Biochemist: The target is a bacterial DinB superfamily protein: MPRPKTKTELLSQSTENLDKLNGLINSLSLEEQLRDFETPTMNRNIRDVLAHLHHWHLMFLGWYTEGMDGGRPAIPAKGYNWRTLPDLNREIWKKYQDHSLESIRKAFSNSHAEVTNLVQHHSQEELFERKRYAWTGNNAMAAYIIGVLSSHYVWALKLIKKGKKQKKGGN

The starting nanobody, numbered sequentially along its chain, is: QVQLVESGGGLVQPGGRLRLSCAASGFIDYFMVMQWYRQSPGTERELVAAIAIGVDDTDYGDSVKGRFTISRDNAKTTVYLEMNSLKPEDTATYYCSALDDEDEYWGRGTQVTVSS

The predicted pose of the binder on its target:
């Protein structure tokens, strides 16, 4: 899927990928939704995957709020940089281990809505012009939004499909 | 399947320059990060540089900051490491790595040797 280049494409691709993700999950029985993948890595099951997506929504919203208020948010997170992303993702994974799939699905749905509402309230130029805001450096704001919405959901779909394909004994 | 292929290594004098390339195949635009590691015999792999795909934010190890630059092409499947002011201690096998939040993919490495 090509990266969106317009506000309309960003919203439509994010909705399409969300619908595919929810459709995949809803096609499974509750037991299958809860079961660990056969050969998991760090994100062992659907709850872990959705919690990961949800937390990245919250991180973007934090960057946005601090940055638009004139601050310099620590991107990707305080105490982390892109060299230490695996450590950051492990800490994210640890934060949600006590949460149910049901609670995470609600949280994910809400944070998706928050990010998409933010997109809807900005113009094409505000989202896609590079170097428009100090906190985005050389990037457009949309580059960060794509990374936590449309593109990130493609990763989630592929990971869940991989984990469930092995359990189903075939393609 | 994802494959990463490094190229551009070689022998260079101290103070010299090299550019390494990492080409990804079988890959779709959902990697979070691409990275360069290096390793000398008898040592653990050292993370050299990272680039967050899509946003092009970069980070560097302290020993190479100011001398090395990580970048990518607009086709989004090739990542570069521009190495300037090379020192004998930069001698190592350089590995390309890619992360998709979950899986870590590795190339086979390319040798960089800095000597008089």
């Amino acid at each position: 899927m090509p990266r969106p280049k317009t506000k309309t494409e960003l919203l439509s691709q994010s909705t399409e990928n969300l619908d595919k993700l929810n459709g995949l999950i809803n096609s499974l029985s509750l037991e299958e939704q809860l079961r660990d993948f056969e050969t998991p890595t760090m994100n062992r099951n659907i709850r872990d995957v959705l919690a990961h997506l949800h937390h990245w929504h919250l991180m973007f919203l934090g960057w946005y709020t601090e940055g638009m208020d004139g601050g310099r948010p620590a991107i990707p997170a305080k105490g982390y940089n892109w060299r230490t992303l695996p450590d950051l993702n492990r800490e994210i994974w640890k934060k949600y281990q006590d949460h149910s799939l049901e609670s995470i699905r609600k949280a994910f749905s809400n944070s998706h809505a928050e990010v998409t509402n933010l997109v809807q309230h900005h113009s094409q130029e505000e989202l896609f012009e590079r170097k428009r805001y100090a906190w985005t450096g050389n990037n457009a704001m949309a580059a960060y939004i794509i990374g936590v919405l449309s593109s990130h959901y493609v990763w989630a779909l592929k990971l869940i499909k991989k984990g469930k394909k092995q359990k189903k004994g075939g393609n | 399947q994802v494959q990463l292929v490094e190229s551009g290594g070689g022998l260079v004098q101290p103070g010299g320059r090299l550019r390494l390339s990492c080409a990804a195949s079988g890959f779709i635009d959902y990697f979070m990060v691409m990275q360069w590691y290096r390793q000398s015999p008898g040592t653990e792999r050292e993370l050299v540089a990272a680039i967050a795909i899509g946003v092009d934010d970069t980070d560097y190890g302290d020993s190479v900051k100011g001398r090395f630059t990580i970048s990518r092409d607009n086709a989004k499947t090739t990542v570069y490491l521009e190495m300037n002011s090379l020192k004998p201690e930069d001698t190592a096998t350089y590995y390309c790595s890619a992360l998709d939040d979950e899986d870590e993919y590795w190339g086979r490495g390319t040798q960089v040797t800095v000597s008089s």

Structural biologist: All the structures and binding effects here are computed rather than measured.

Biochemist: What does E102A do in the nanobody's CDR3? The glutamate hydrogen-bonds to the target's T41, N43 and M42 backbone, and touches L159.

Structural biologist: It is predicted to be tolerated, and the starting sequence stays as the working design. Alanine touches only target M42, while the binder's G54 and D101 gain backbone hydrogen bonds to target R3 and N89. These may offset the loss.

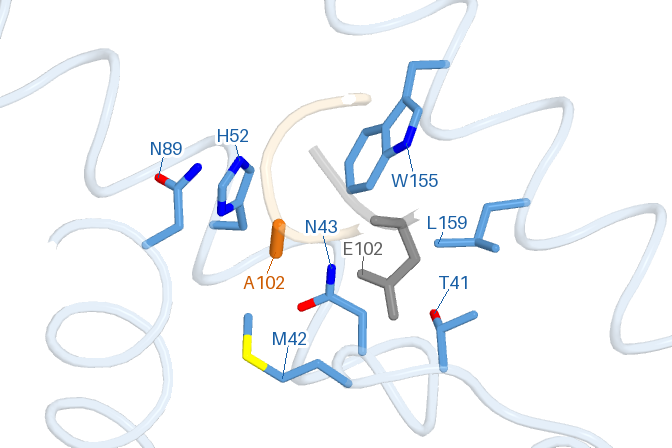
E102A, with the old side chain in gray, the new one in orange and target residues, including T41, M42 and N43, in blue. In every panel, a dashed line is a polar contact in that particular model; a bond that most other predictions lack is treated as absent in the text.

Biochemist: And D103E next door, where the aspartate forms a salt bridge with target K162?

Structural biologist: This mutant is predicted to bind more tightly and becomes the working design. The glutamate has no lasting contact here, but in CDR1, I28, Y30 and F31 now meet target K158, H152 and W63, respectively. The benefit may come from a shift in how the nanobody sits.

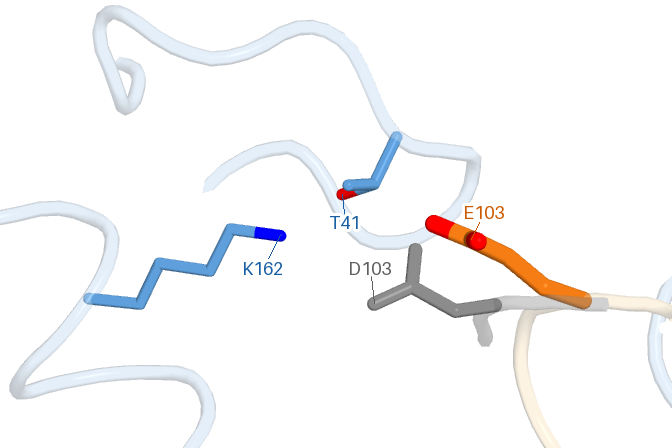
D103E with target T41 and K162.

Biochemist: What about E102D? The binder's glutamate now hydrogen-bonds to target N43 and the M42 backbone, and lies against W155 and L159.

Structural biologist: Predicted affinity is about the same, so E102 stays. Aspartate hydrogen-bonds to target T41 and N43 and still touches W155 and L159. A shorter acid seems able to serve the same polar loop.

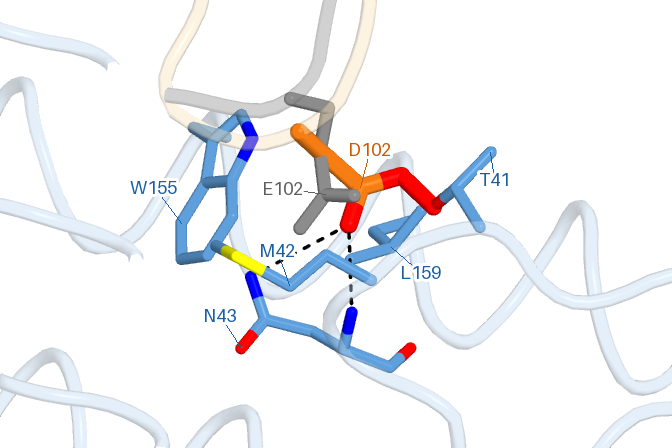
E102D with target T41, M42, N43, W155 and L159.

Biochemist: Suppose that same glutamate, bonded to the target's M42 and N43, becomes aromatic with E102Y?

Structural biologist: The modelled interface deteriorates, and the mutation is dropped. Tyrosine touches only target T41, and the binder's D101 loses its contact with target H52 and its hydrogen bond to H152. Since alanine is tolerated, the trouble is probably the ring's bulk disturbing D101 more than the missing charge.

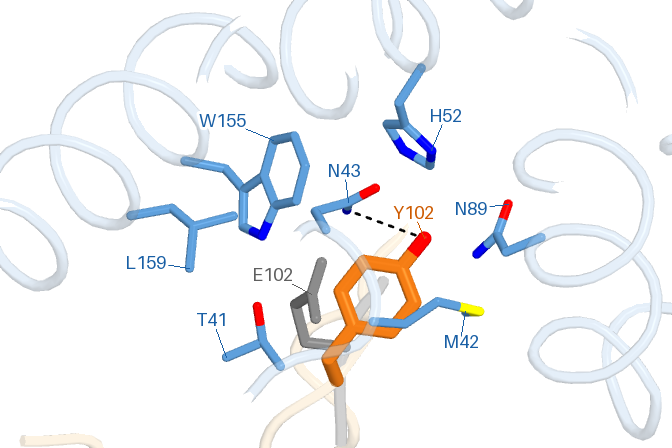
E102Y with target residues including T41, N43 and H52.

Biochemist: In CDR2, D57 rests against target W82 and hydrogen-bonds to it. How does D57I fare?

Structural biologist: Predicted binding hardly changes, and the working design keeps D57. Isoleucine still touches W82, so nonpolar contact may make up for the lost hydrogen bond.

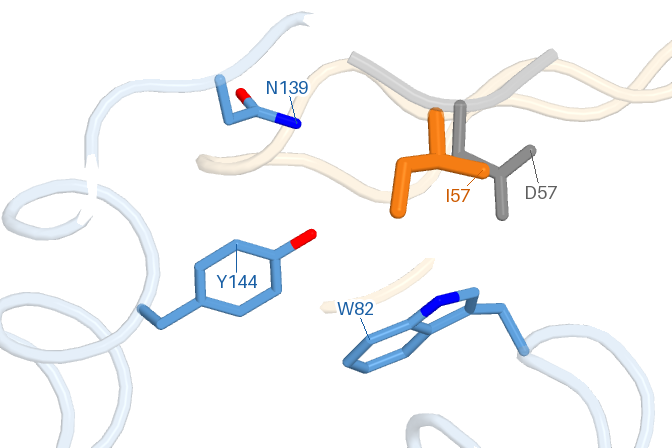
D57I with target W82, N139 and Y144.

Biochemist: What happens with D56S in the same loop, where the aspartate only grazes target N139?

Structural biologist: It is predicted to be neutral and is not kept. Serine brushes N139 just as lightly, which suggests there is little to lose here in this pose.

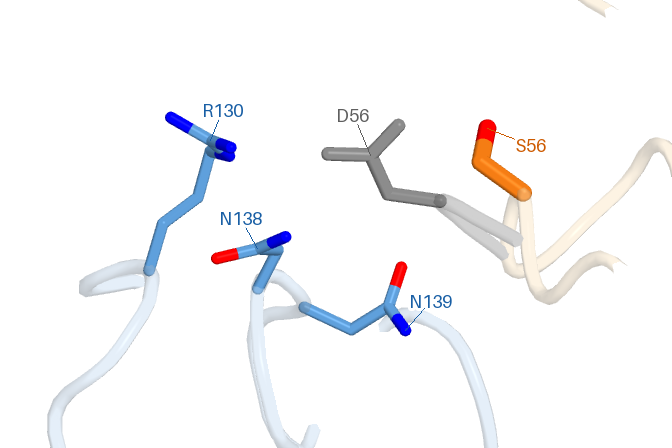
D56S with target R130, N138 and N139.

Biochemist: V33 in CDR1 sits against target W82. What comes of V33Y?

Structural biologist: The mutant is predicted to bind more weakly, so valine stays. Tyrosine reaches target R83 as well as W82, but the binder's D29 loses its salt bridge to target R3 and its backbone hydrogen bond to S151, and the binder's F31 leaves target W56. The larger ring probably pushes the rest of CDR1 out of position.

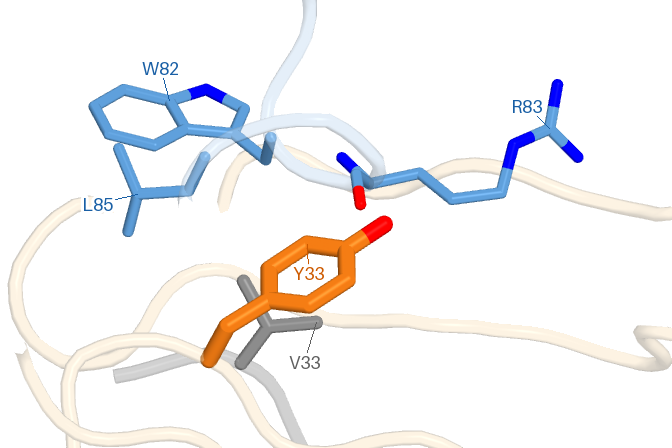
V33Y with target W82, R83 and L85.

Biochemist: And I53T, at a CDR2 position with no persistent contact with the target?

Structural biologist: The modelled interface is essentially unchanged, and I53 remains. Threonine makes no regular contact either, which probably explains why adding polarity matters so little.

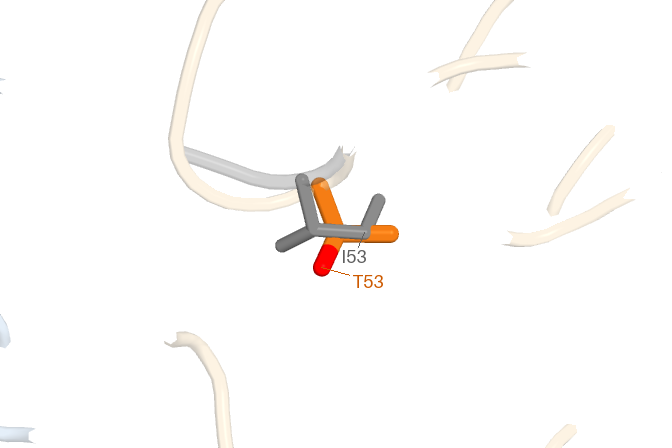
I53T, with no target residue near enough to be drawn.

Biochemist: F31 in CDR1 nestles among target W56, W63, W82, Y144, G147 and V148. What does F31V do?

Structural biologist: It is predicted to be tolerated, though it is not adopted. Valine keeps none of those contacts reliably. Elsewhere, the binder's Y30 and D59 pick up target K158 and R83, while its D29 loses the salt bridge to target R3. The contacts don't explain why giving up so much aromatic packing costs so little.

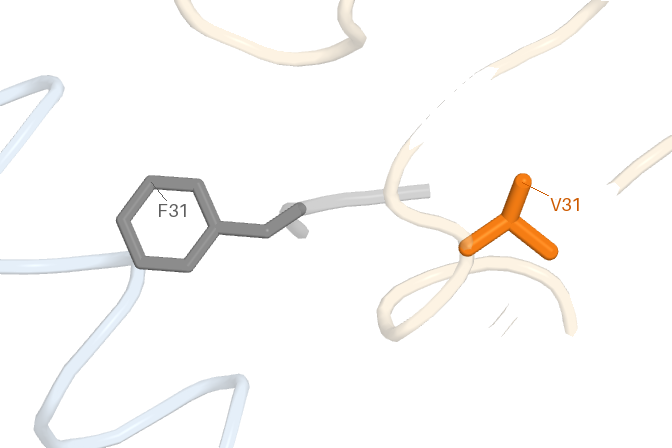
F31V, with the old binder laid onto the new pose and no target residue near enough to be drawn.

Biochemist: Back at the binder's D57, with its hydrogen bond to target W82, what about D57W?

Structural biologist: Predicted affinity increases, and W57 joins E103 in the working design. Tryptophan spreads across target N81, W82 and R83. In CDR1, F27 gains target V154 and K158 and Y30 gains R3, although I28 and D29 lose contacts. Isoleucine brings no gain at position 57, so the broad ring's coverage of this loop probably matters more than removing the charge.

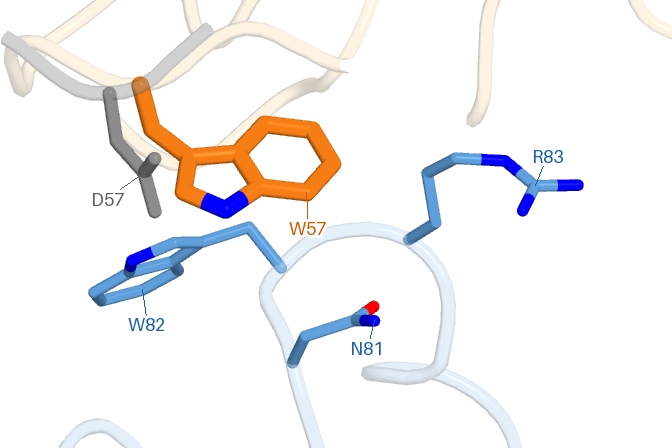
D57W with target N81, W82 and R83.

Biochemist: The binder's D56 now hydrogen-bonds to target N138 and, through its backbone, to N139. How does D56E compare?

Structural biologist: Predicted affinity holds level, so D56 stays. Glutamate touches both asparagines and keeps the backbone bond, but loses the hydrogen bond to N138. Together with the serine result, this suggests that the exact side chain matters little.

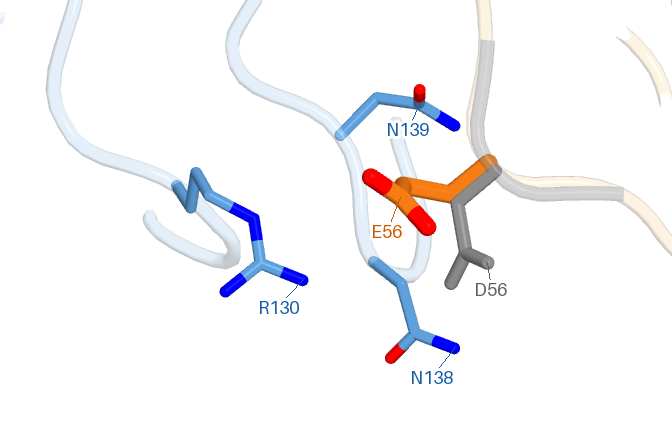
D56E with target R130, N138 and N139.

Biochemist: What about Y30W in CDR1? The tyrosine lies along target R3, A143, I146, G147 and S151, and hydrogen-bonds to the A143 backbone.

Structural biologist: This mutant is predicted to bind about as well, and Y30 is retained. Tryptophan reproduces those contacts, including the hydrogen bond, so its extra size appears to add nothing.

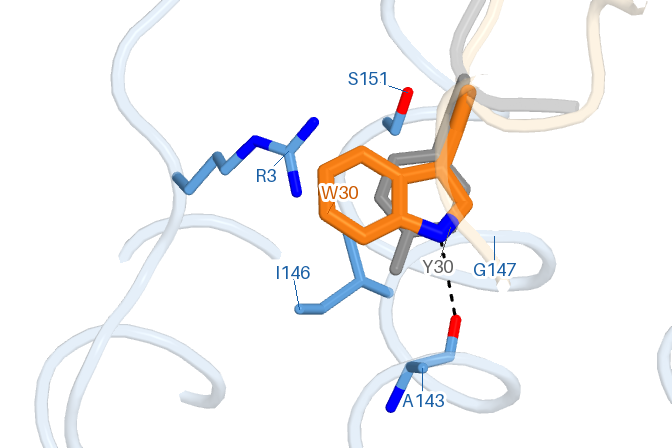
Y30W with target R3, A143, I146, G147 and S151.

Biochemist: And if Y30V puts a small side chain on that same stretch of target?

Structural biologist: Again the predicted effect is negligible, and the working design stands. Valine touches only target S151, and the binder's I53 loses a backbone hydrogen bond to target R3. The ring's contacts seem to contribute less than their extent suggests.

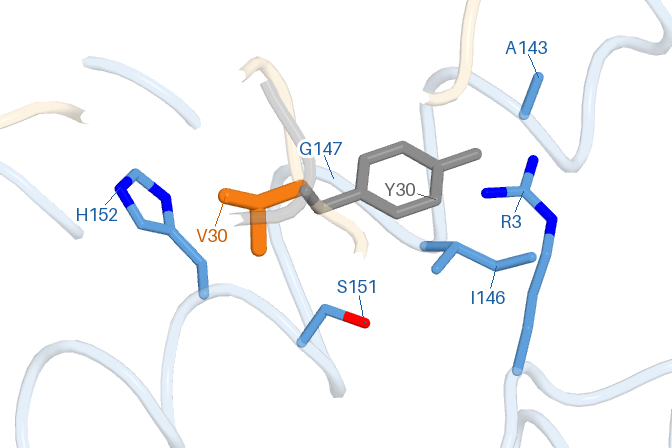
Y30V with target residues including A143, G147 and S151.

Biochemist: D59 in CDR2 makes a salt bridge with target R83. What does D59W do?

Structural biologist: It is predicted to be tolerated without benefit, so D59 stays. Tryptophan finds no stable partner on the target, which implies that the salt bridge is dispensable.

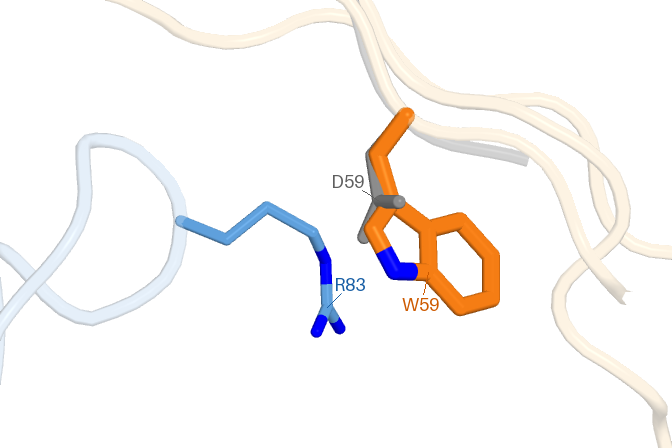
D59W with target R83.

Biochemist: How does M32R fare in CDR1, where the methionine has no consistent contact with the target?

Structural biologist: The modelled interface improves, and R32 enters the working design. Arginine lies against target W56 and L85 and hydrogen-bonds to H152 and the G147 backbone. CDR1 rearranges too: D29 gains a backbone hydrogen bond to target R3, and Y30 trades target R3 and the A143 backbone for V154 and W155. Arginine probably suits this site because its long stem can meet nonpolar residues while its tip donates hydrogen bonds.

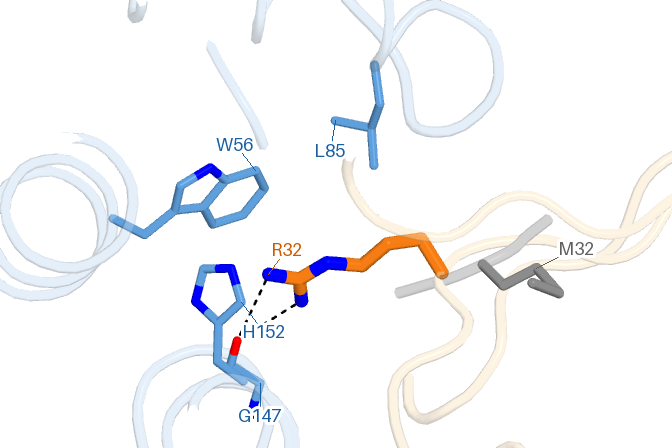
M32R with target W56, L85, G147 and H152.

Biochemist: Which design comes out best overall?

Structural biologist: The one carrying D103E, D57W and M32R. It is predicted to bind far more tightly than the starting nanobody, and its interface is modelled with confidence. Its sequence is: QVQLVESGGGLVQPGGRLRLSCAASGFIDYFRVMQWYRQSPGTERELVAAIAIGVDWTDYGDSVKGRFTISRDNAKTTVYLEMNSLKPEDTATYYCSALDDEEEYWGRGTQVTVSS

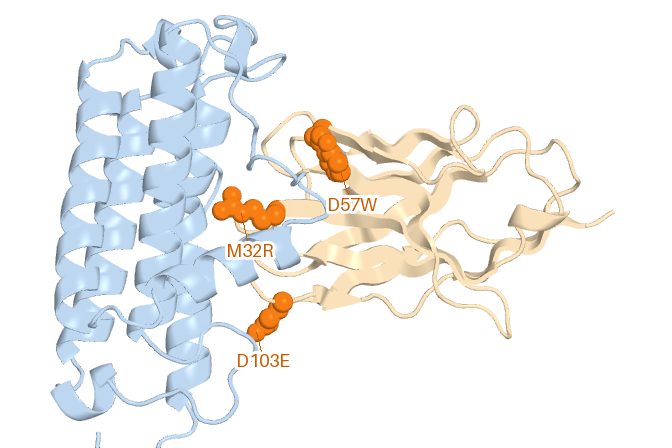
The final complex, with the target in pale blue, the binder in pale orange and the side chains that differ from the start as orange spheres.

Biochemist: So what does this target want from a binder?

Structural biologist: The predictions favor a broad aromatic at binder position 57, covering the target's N81 to R83 loop, with compact V33, A52 and V55 also gathered around target W82. At binder position 32 they favor arginine, reaching past target W56 and L85 to bond with G147 and H152.

They also favor an acidic CDR3. In the final model, its D101 hydrogen-bonds to target H52, N89 and H152, although no mutant tests that position directly. Its E103 forms salt bridges with target K158 and K162, contacts it lacks when first introduced. Binder position 102 accepts either acid or alanine.

Binder positions 30, 31, 53, 56 and 59 tolerate the mutations tried, even where extensive contacts disappear. The predictions argue against tyrosine at 33 or 102, where a bulky ring appears to cost neighboring binder residues their hold on the target.